The starting design was an antibody Fv modelled against a helix-turn-helix protein from Photorhabdus. Nothing described here was made or assayed, so all structures and binding outcomes are predictions.

Target: MDRELLNLRQKLTSAQWSQIAKMSGTTTAYLNQIAHGFRRPSVSLSQRIEDATVAICPDMAIRKESLAFAPMRRVAK

Starting design: VH: QVQLVQSGAEMKKPGASVKVSCKASGYTSTRPLIHWVRQAPGQGLEWMGWILLSNGFTNYAQKFQDWVTMTRDTSINTAYMELRLRSDDTAVYYCARIGRIGNTYTIADWGQGTLVTVSS VL: DIQMTQSPSFLSASVGDRVTITCRASQGISNSLAWYQQKPGKAPKLLIYAADKLQRGVPSRFGGSGSGTEFTLTISSLQPEDFATYYCQQYYSIPYTFGPGTKVEIK

A model of the two together, with the target as the first chain:
């Protein structure tokens, strides 16, 4: 099962990824955990991530619904 | 339904600055990504940059990097574009909002435009 | 930067004619292409997004096609209210860029 945010990370530069984290009000480490399915972001954080992806990479923008309601990875850390 | 209302026309001299306001109202007024686009008389459309109203982050086109400052006031849901004017900056300045339409994001709403005239 | 071109720059046509406007991007932009209509003294109005999707409230005589680097806007039966300038715009990457416009006059 592919995750949209992880797929996006693989297509972006590290600078773009860091900018998305900064604009979302989170860290790159936490954004990586979300992308890999170890954390589910709040609705508020999901909205901020959507807004950041629309601004930075509009053709690959991530909808907040795909983040807030994404399946969690069952195997922790 | 988002509406963008801009401040009125301005007449300025080269070297002055102009600050154009763009007030967003409607259902999604607290989160708009606002783009600024200008159009010189009889010419096409030129993208200047964006500001994200929720956090104030900006991105400027390289041509405008040293000349434009985009700001916002979230208490009144208003974006501002301030430009240090040169003699060739006469144009209509538009604000525009990115909206979600289906599975994509595009410019869905435009302000009415603000004519800025630069004359010696 | 992604350069956008349009052809023709200008066309004159009769009511009822089929009109085709082309837009070319200097590099691939997938389907991240919008078409706008602008009448004198008015802000641009979105007609087509995602290359081929009709914006709500836009008459069905307007259609878009293309992907990658080549795109078309078609007006299947030109009406008097379609006198305007038409712009394509890529939203694939920053900076967003617009085509130079195609002015359509009704004979």
């Amino acid at each position: 099962m592919d995750r949209e945010l992880l797929n996006l990370r693989q297509k972006l530069t590290s600078a773009q990824w860091s900018q998305i984290a900064k604009m979302s009000g989170t860290t790159t480490a936490y954004l990586n955990q979300i992308a890999h399915g170890f954390r589910r972001p709040s609705v508020s954080l999901s909205q901020r991530i959507e807004d950041a992806t629309v601004a930075i990479c509009p053709d690959m923008a991530i909808r907040k619904e795909s983040l807030a309601f994404a399946p969690m990875r069952r195997v922790a850390k | 339904q988002v509406q963008l209302v801009q401040s009125g026309a301005e007449m300025k001299k080269p070297g002055a600055s102009v600050k154009v306001s763009c007030k967003a109202s409607g259902y999604t007024s607290t989160r708009p990504l606002i783009h600024w686009v200008r159009q010189a008389p009889g010419q096409g459309l030129e993208w200047m940059g964006w500001i994200l109203l929720s956090n104030g982050f900006t991105n400027y086109a390289q041509k405008f990097q040293d000349w434009v400052t985009m700001t916002r006031d979230t208490s009144i849901n208003t974006a501002y574009m301030e430009l240090r004017l040169r003699s060739d900056d006469t144009a209509v300045y538009y604000c525009a909002r990115i909206g979600r339409i289906g599975n994509t994001y595009t410019i869905a709403d435009w302000g009415q435009g603000t004519l800025v005239t630069v004359s010696s | 930067d992604i350069q956008m071109t349009q052809s023709p720059s200008f066309l004159s046509a009769s009511v009822g004619d089929r009109v085709t406007i082309t837009c070319r991007a200097s590099q691939g932009i997938s389907n991240s292409l919008a078409w706008y209509q602008q009448k004198p003294g008015k802000a641009p109005k979105l007609l087509i997004y995602a290359a081929d999707k009709l914006q709500r409230g836009v008459p069905s005589r307007f259609g878009g096609s293309g992907s990658g680097t080549e795109f078309t806007l078609t007006i299947s039966s030109l009406q008097p209210e379609d006198f305007a300038t038409y712009y394509c715009q890529q939203y694939y990457s920053i900076p967003y860029t617009f085509g130079p416009g195609t002015k359509v006059e009704i004979k």

HC and LC mark the antibody's heavy and light chains, each numbered sequentially; residues without a prefix are the target's.

The heavy chain lay against helical surface. HC L33 touched V54 and A55, HC L52 met D51, and HC F57 covered K22 and M23. HC W50 rested on M23 and A55, hydrogen-bonding to the A55 backbone, while HC N55 bonded to the M23 backbone. In CDR-H3, HC R100 formed salt bridges with E50 and E65 despite lying against the like-charged R63, to which HC N103 hydrogen-bonded. HC Y105 bonded to E50 and packed against E50, V54 and A61. LC Y96 and LC Y92 reached the loop residues P58 and D59, respectively.

## Round 1

LC Y91T with LC Y92F seemed to diminish predicted affinity. In CDR-L3, LC T91 grazed P58 and D59 as the tyrosine had, and LC F92 still lay against D59. The contacts did not explain the decline.

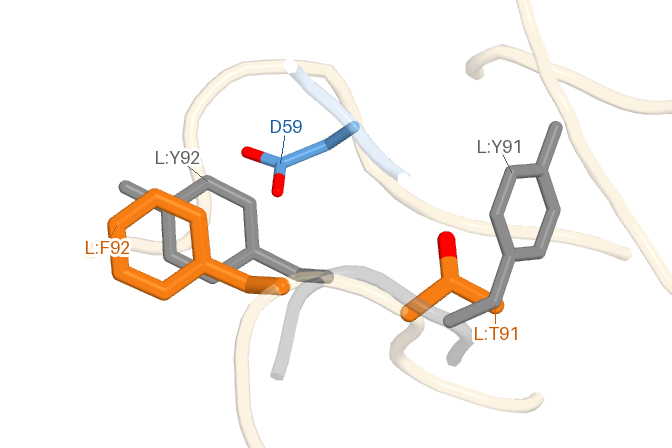
LC Y91T and LC Y92F near D59, with old side chains gray, new ones orange and target residues blue. Dashes in these pictures mark polar contacts in a single prediction; the text counts only contacts that most of the models share.

## Round 2

Following HC L52N and HC N55D, modelled binding was far weaker. The variant could not be placed reliably, so its contacts were unknown. Removing the CDR-H2 leucine beside D51 while adding negative charge where asparagine had bonded to the M23 backbone may have suited this surface poorly.

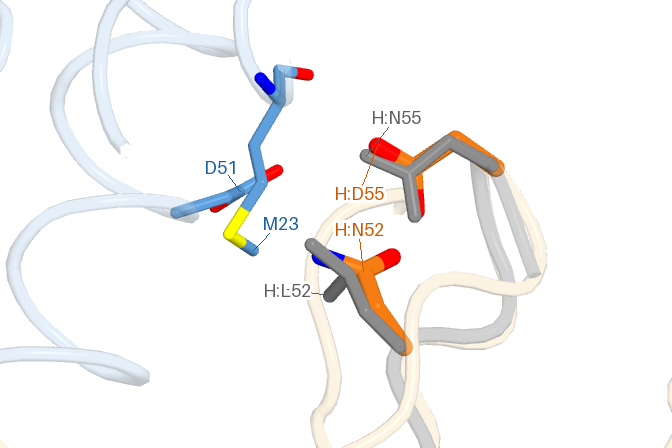
HC L52N and HC N55D near M23 and D51, with the variant overlaid on the earlier pose.

## Round 3

HC I101V with LC S30R made the binder superior in predicted binding, and the pair was kept. Neither residue at HC 101 held a steady contact. In CDR-L1, the short serine had also lacked one, but LC R30 packed against D59 and formed a salt bridge. That charge pairing plausibly outweighed the loss of the HC N103 bond to R63, although it was not tried alone.

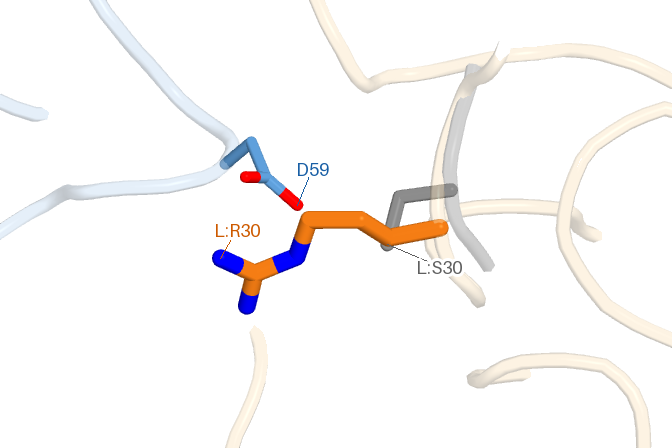
LC S30R beside D59.

## Round 4

With LC R30Y and LC Y92K, computed binding came out weaker than for the working design. LC Y30 lost hold of D59, and a hydrogen bond from LC S32 to D59 disappeared. LC K92 kept the tyrosine's packing and added its own salt bridge to D59, but relocating the positive charge apparently did not compensate.

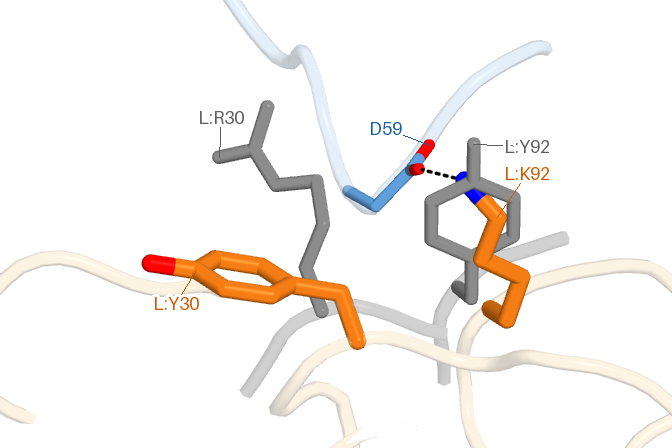
LC R30Y and LC Y92K around D59.

## Round 5

The predicted consequence of HC I98F and LC R30D was greatly weakened binding. In CDR-H3, HC F98 packed against V54 and P58, where isoleucine had only brushed V54. However, LC D30 replaced the salt bridge with a negative charge beside D59, and the LC S32 bond was lost. Repulsion was a likely cause, though the bulkier phenylalanine could have contributed.

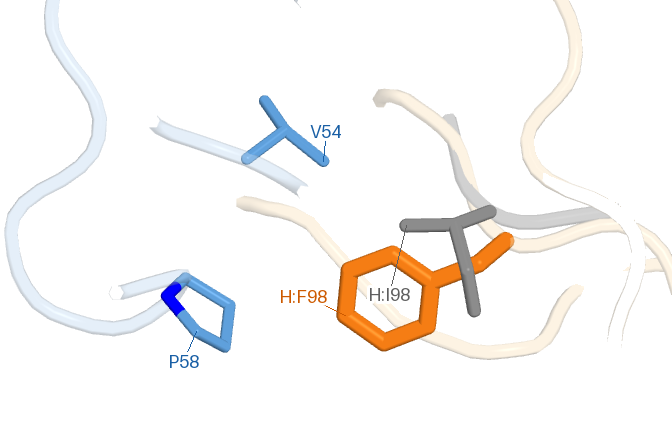
HC I98F beside V54 and P58.

## Round 6

HC S29A with LC S93T weakened the modelled interaction. HC 29, in CDR-H1, stayed out of steady contact, and LC 93 skimmed P58 before and after. HC W50 lost its bond to the A55 backbone, but the replaced side chains offered no direct explanation.

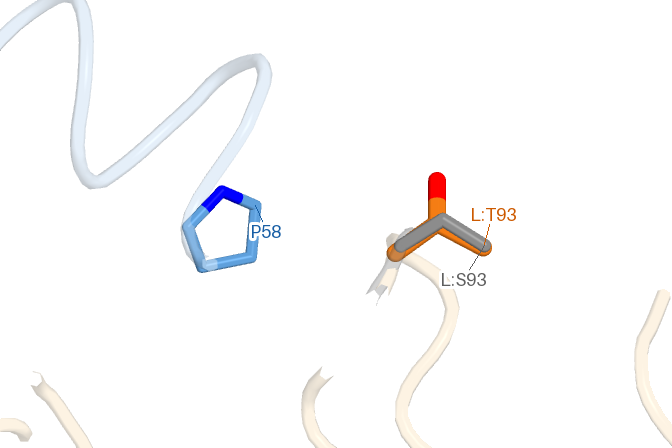
LC S93T near P58.

## Round 7

LC I94Q appeared to lower predicted affinity. The CDR-L3 isoleucine had scarcely reached A55, whereas glutamine hydrogen-bonded to its backbone. Meanwhile, HC R100 lost its salt bridge with E65, HC Y105 its packing on E50, and LC Y92 its packing on D59. The new bond may have come at the price of a poorer overall fit.

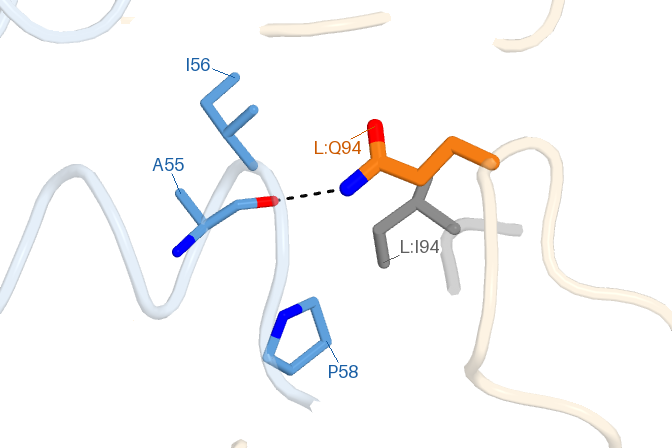
LC I94Q near A55, I56 and P58.

## Round 8

After HC N103E and LC I94F, the binder was predicted to bind more weakly. HC E103 remained at the fringe of R63, with no salt bridge despite its opposite charge. LC F94 turned a glancing contact with A55 into packing against A55 and P58, while HC W50 lost its backbone bond. The ring may have crowded this spot.

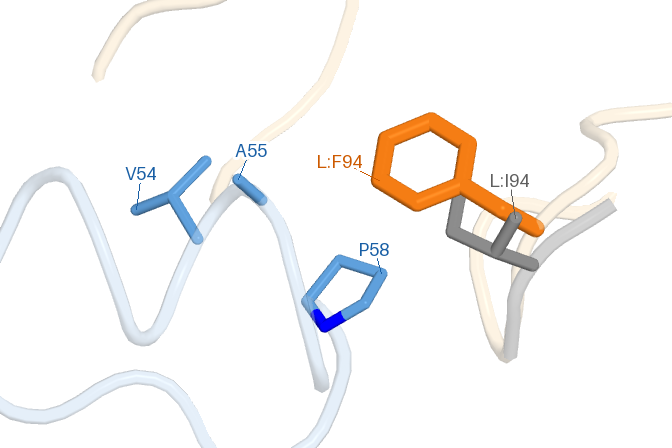
LC I94F near V54, A55 and P58.

## Round 9

HC I98V with LC P95N put the binder ahead of the working design in computed binding, and both were carried forward. HC V98 still only brushed V54, and LC 95 had no steady contact either way. Elsewhere, LC S32 settled against D59 and LC I94 against I56. Removing the proline may have let CDR-L3 reseat, though the replacements were not separated. HC W50 again lost its bond to A55, which was evidently dispensable here.

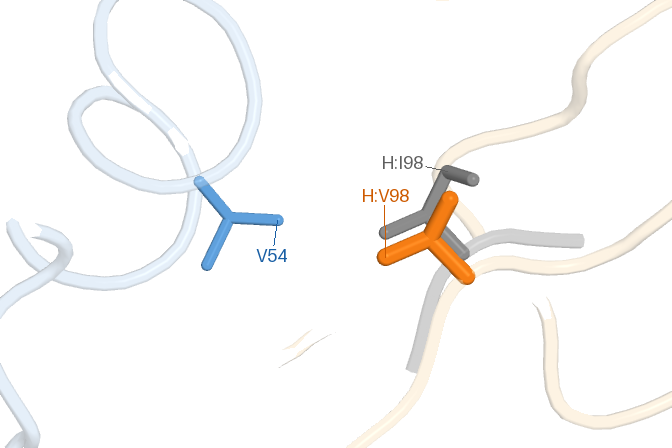
HC I98V beside V54.

## Round 10

With HC L33W, predicted binding came out much weaker. The CDR-H1 leucine had fitted against V54 and A55. Tryptophan kept V54, packed against D51 and bonded to its backbone, but gave up A55. The large ring was probably a poor match for this compact nonpolar patch.

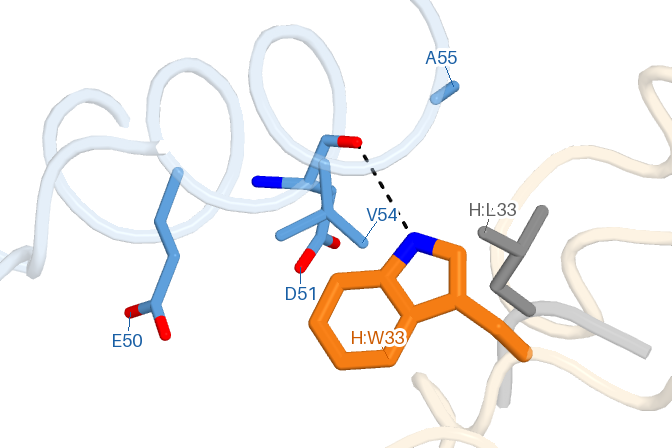
HC L33W among E50, D51, V54 and A55.

## Round 11

HC R100Y and LC R30G brought a large loss in modelled binding. HC Y100 still lay against R63, without the like-charge conflict, but could not form the salt bridges with E50 and E65. LC G30 gave up the bridge to D59, LC S32 also left D59, and HC R31 came away from Q47. Stripping positive charge from both acidic sites probably drove the loss, in unknown shares.

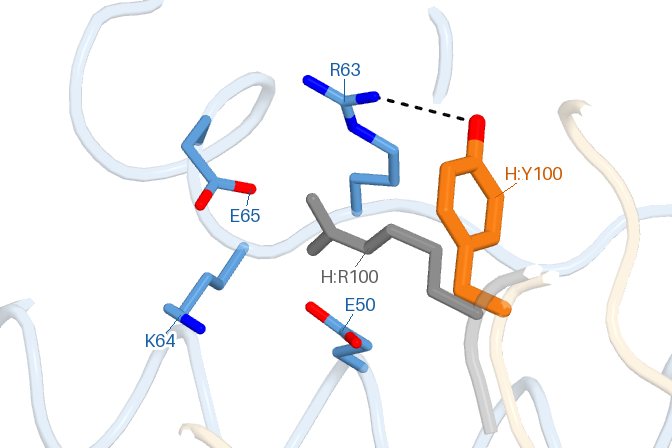
HC R100Y among E50, R63, K64 and E65.

## Round 12

LC I94Q, tried on the updated working design, strengthened the predicted interaction and was kept. Glutamine packed against I56 just as isoleucine had, so the contacts left the gain unexplained. The reversal from round 7 suggested a dependence on HC V98, LC N95 or both.

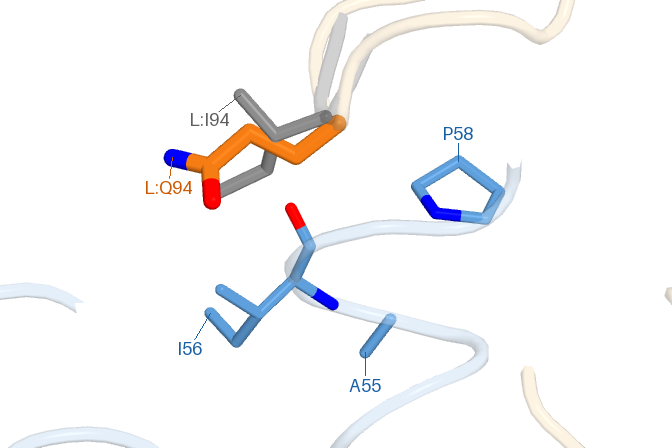
LC I94Q near A55, I56 and P58.

## Round 13

HC L52M with HC Y105L seemed to cut predicted affinity sharply. HC M52 kept the contact with D51 and added M23. HC L105 still touched E50 and V54, but lacked tyrosine's hydrogen bond to E50 and its reach to A61 and R63. HC R100 also lost its packing on R63. Closer packing by HC V98 on V54 and LC Y96 on P58 did not compensate, and the missing tyrosine was the likelier cause.

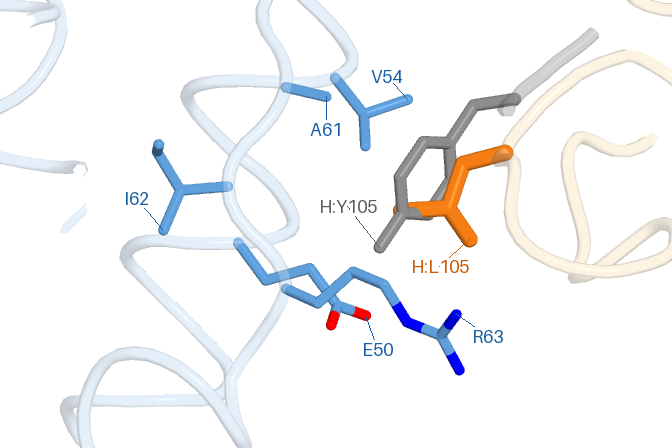
HC Y105L among E50, V54, A61, I62 and R63.

## Round 14

Following LC N31K and LC Y96R, modelled binding was about as strong as before, and neither was adopted. LC 31 remained without a steady partner. Where tyrosine had grazed P58, LC R96 packed against it and bonded to the V54 and A55 backbones. The cost of partly burying a charge may have offset those bonds.

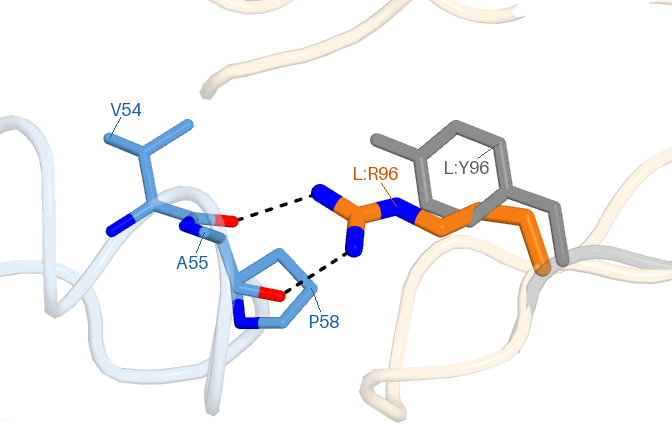
LC Y96R near V54, A55 and P58.

## Round 15

LC S32H with LC Y91E left the binder inferior to the working design in predicted binding. LC H32 kept serine's packing against D59 but lost its hydrogen bond, although LC R30 gained one to the D59 backbone. LC E91, like tyrosine, only skimmed P58 and D59, but brought negative charge near the aspartate. Either change could have hurt.

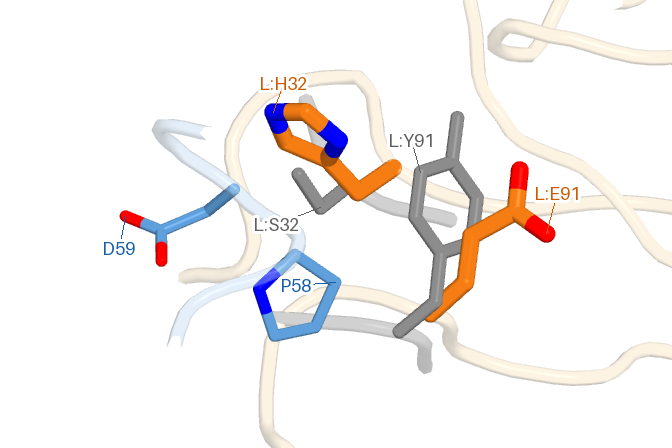
LC S32H and LC Y91E near P58 and D59.

## Round 16

With HC F57Y and LC I29S, computed binding came out about equal, and the working design stood. HC Y57 covered K22 and M23 as phenylalanine had, suggesting that the ring mattered more than the hydroxyl. LC 29 stayed marginal to D59.

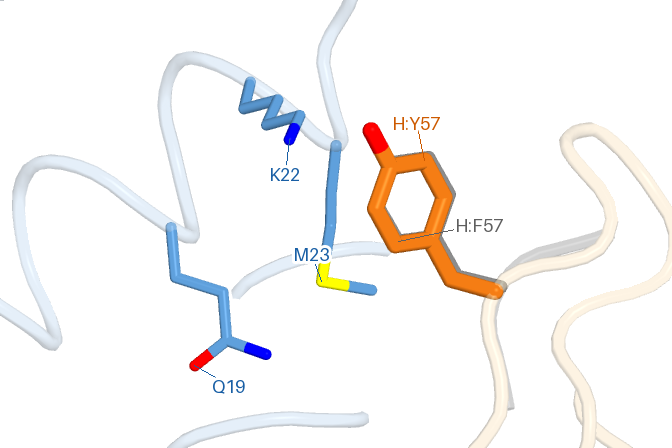
HC F57Y near Q19, K22 and M23.

## What the target wants

The best design came from round 12 and carried HC I98V, HC I101V, LC S30R, LC I94Q and LC P95N. Its interface was modelled with confidence, and its predicted binding was far better than at the start.

Final design: VH: QVQLVQSGAEMKKPGASVKVSCKASGYTSTRPLIHWVRQAPGQGLEWMGWILLSNGFTNYAQKFQDWVTMTRDTSINTAYMELRLRSDDTAVYYCARVGRVGNTYTIADWGQGTLVTVSS VL: DIQMTQSPSFLSASVGDRVTITCRASQGIRNSLAWYQQKPGKAPKLLIYAADKLQRGVPSRFGGSGSGTEFTLTISSLQPEDFATYYCQQYYSQNYTFGPGTKVEIK

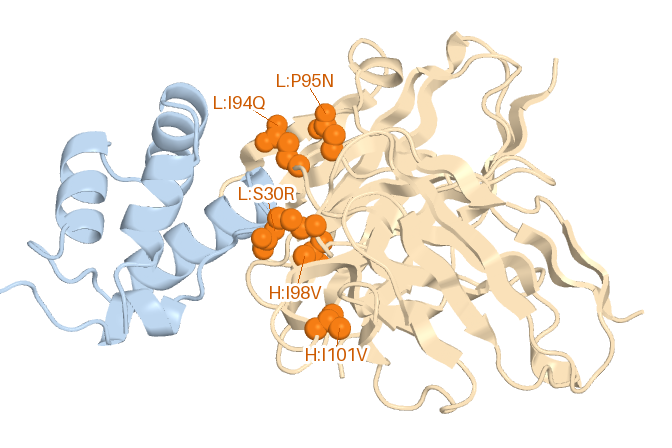
The final complex, with the target pale blue, the binder pale orange and side chains differing from the start as orange spheres.

The predictions favored arginines facing the acidic sites: HC R100 at E50 and E65, and LC R30 at D59, supported by the small hydroxyl side chain of LC S32 and the ring of LC Y92. Along the helices, they favored leucine over tryptophan at HC 33, and tyrosine at HC 105 to combine broad packing with a bond to E50. The best design also retained HC W50 across M23, A55 and I56, HC L52 against D51, HC N55 at the M23 backbone and an aromatic HC 57 over K22 and M23. Glutamine at LC 94 was favored only once HC V98 and LC N95 were present.

The predictions argued against negative charge near D59, removal of the arginines, and the polar, acidic pair tried in CDR-H2. Larger rings around V54, A55 and P58 appeared only in poorer variants, and extra contacts were no assurance of stronger predicted binding.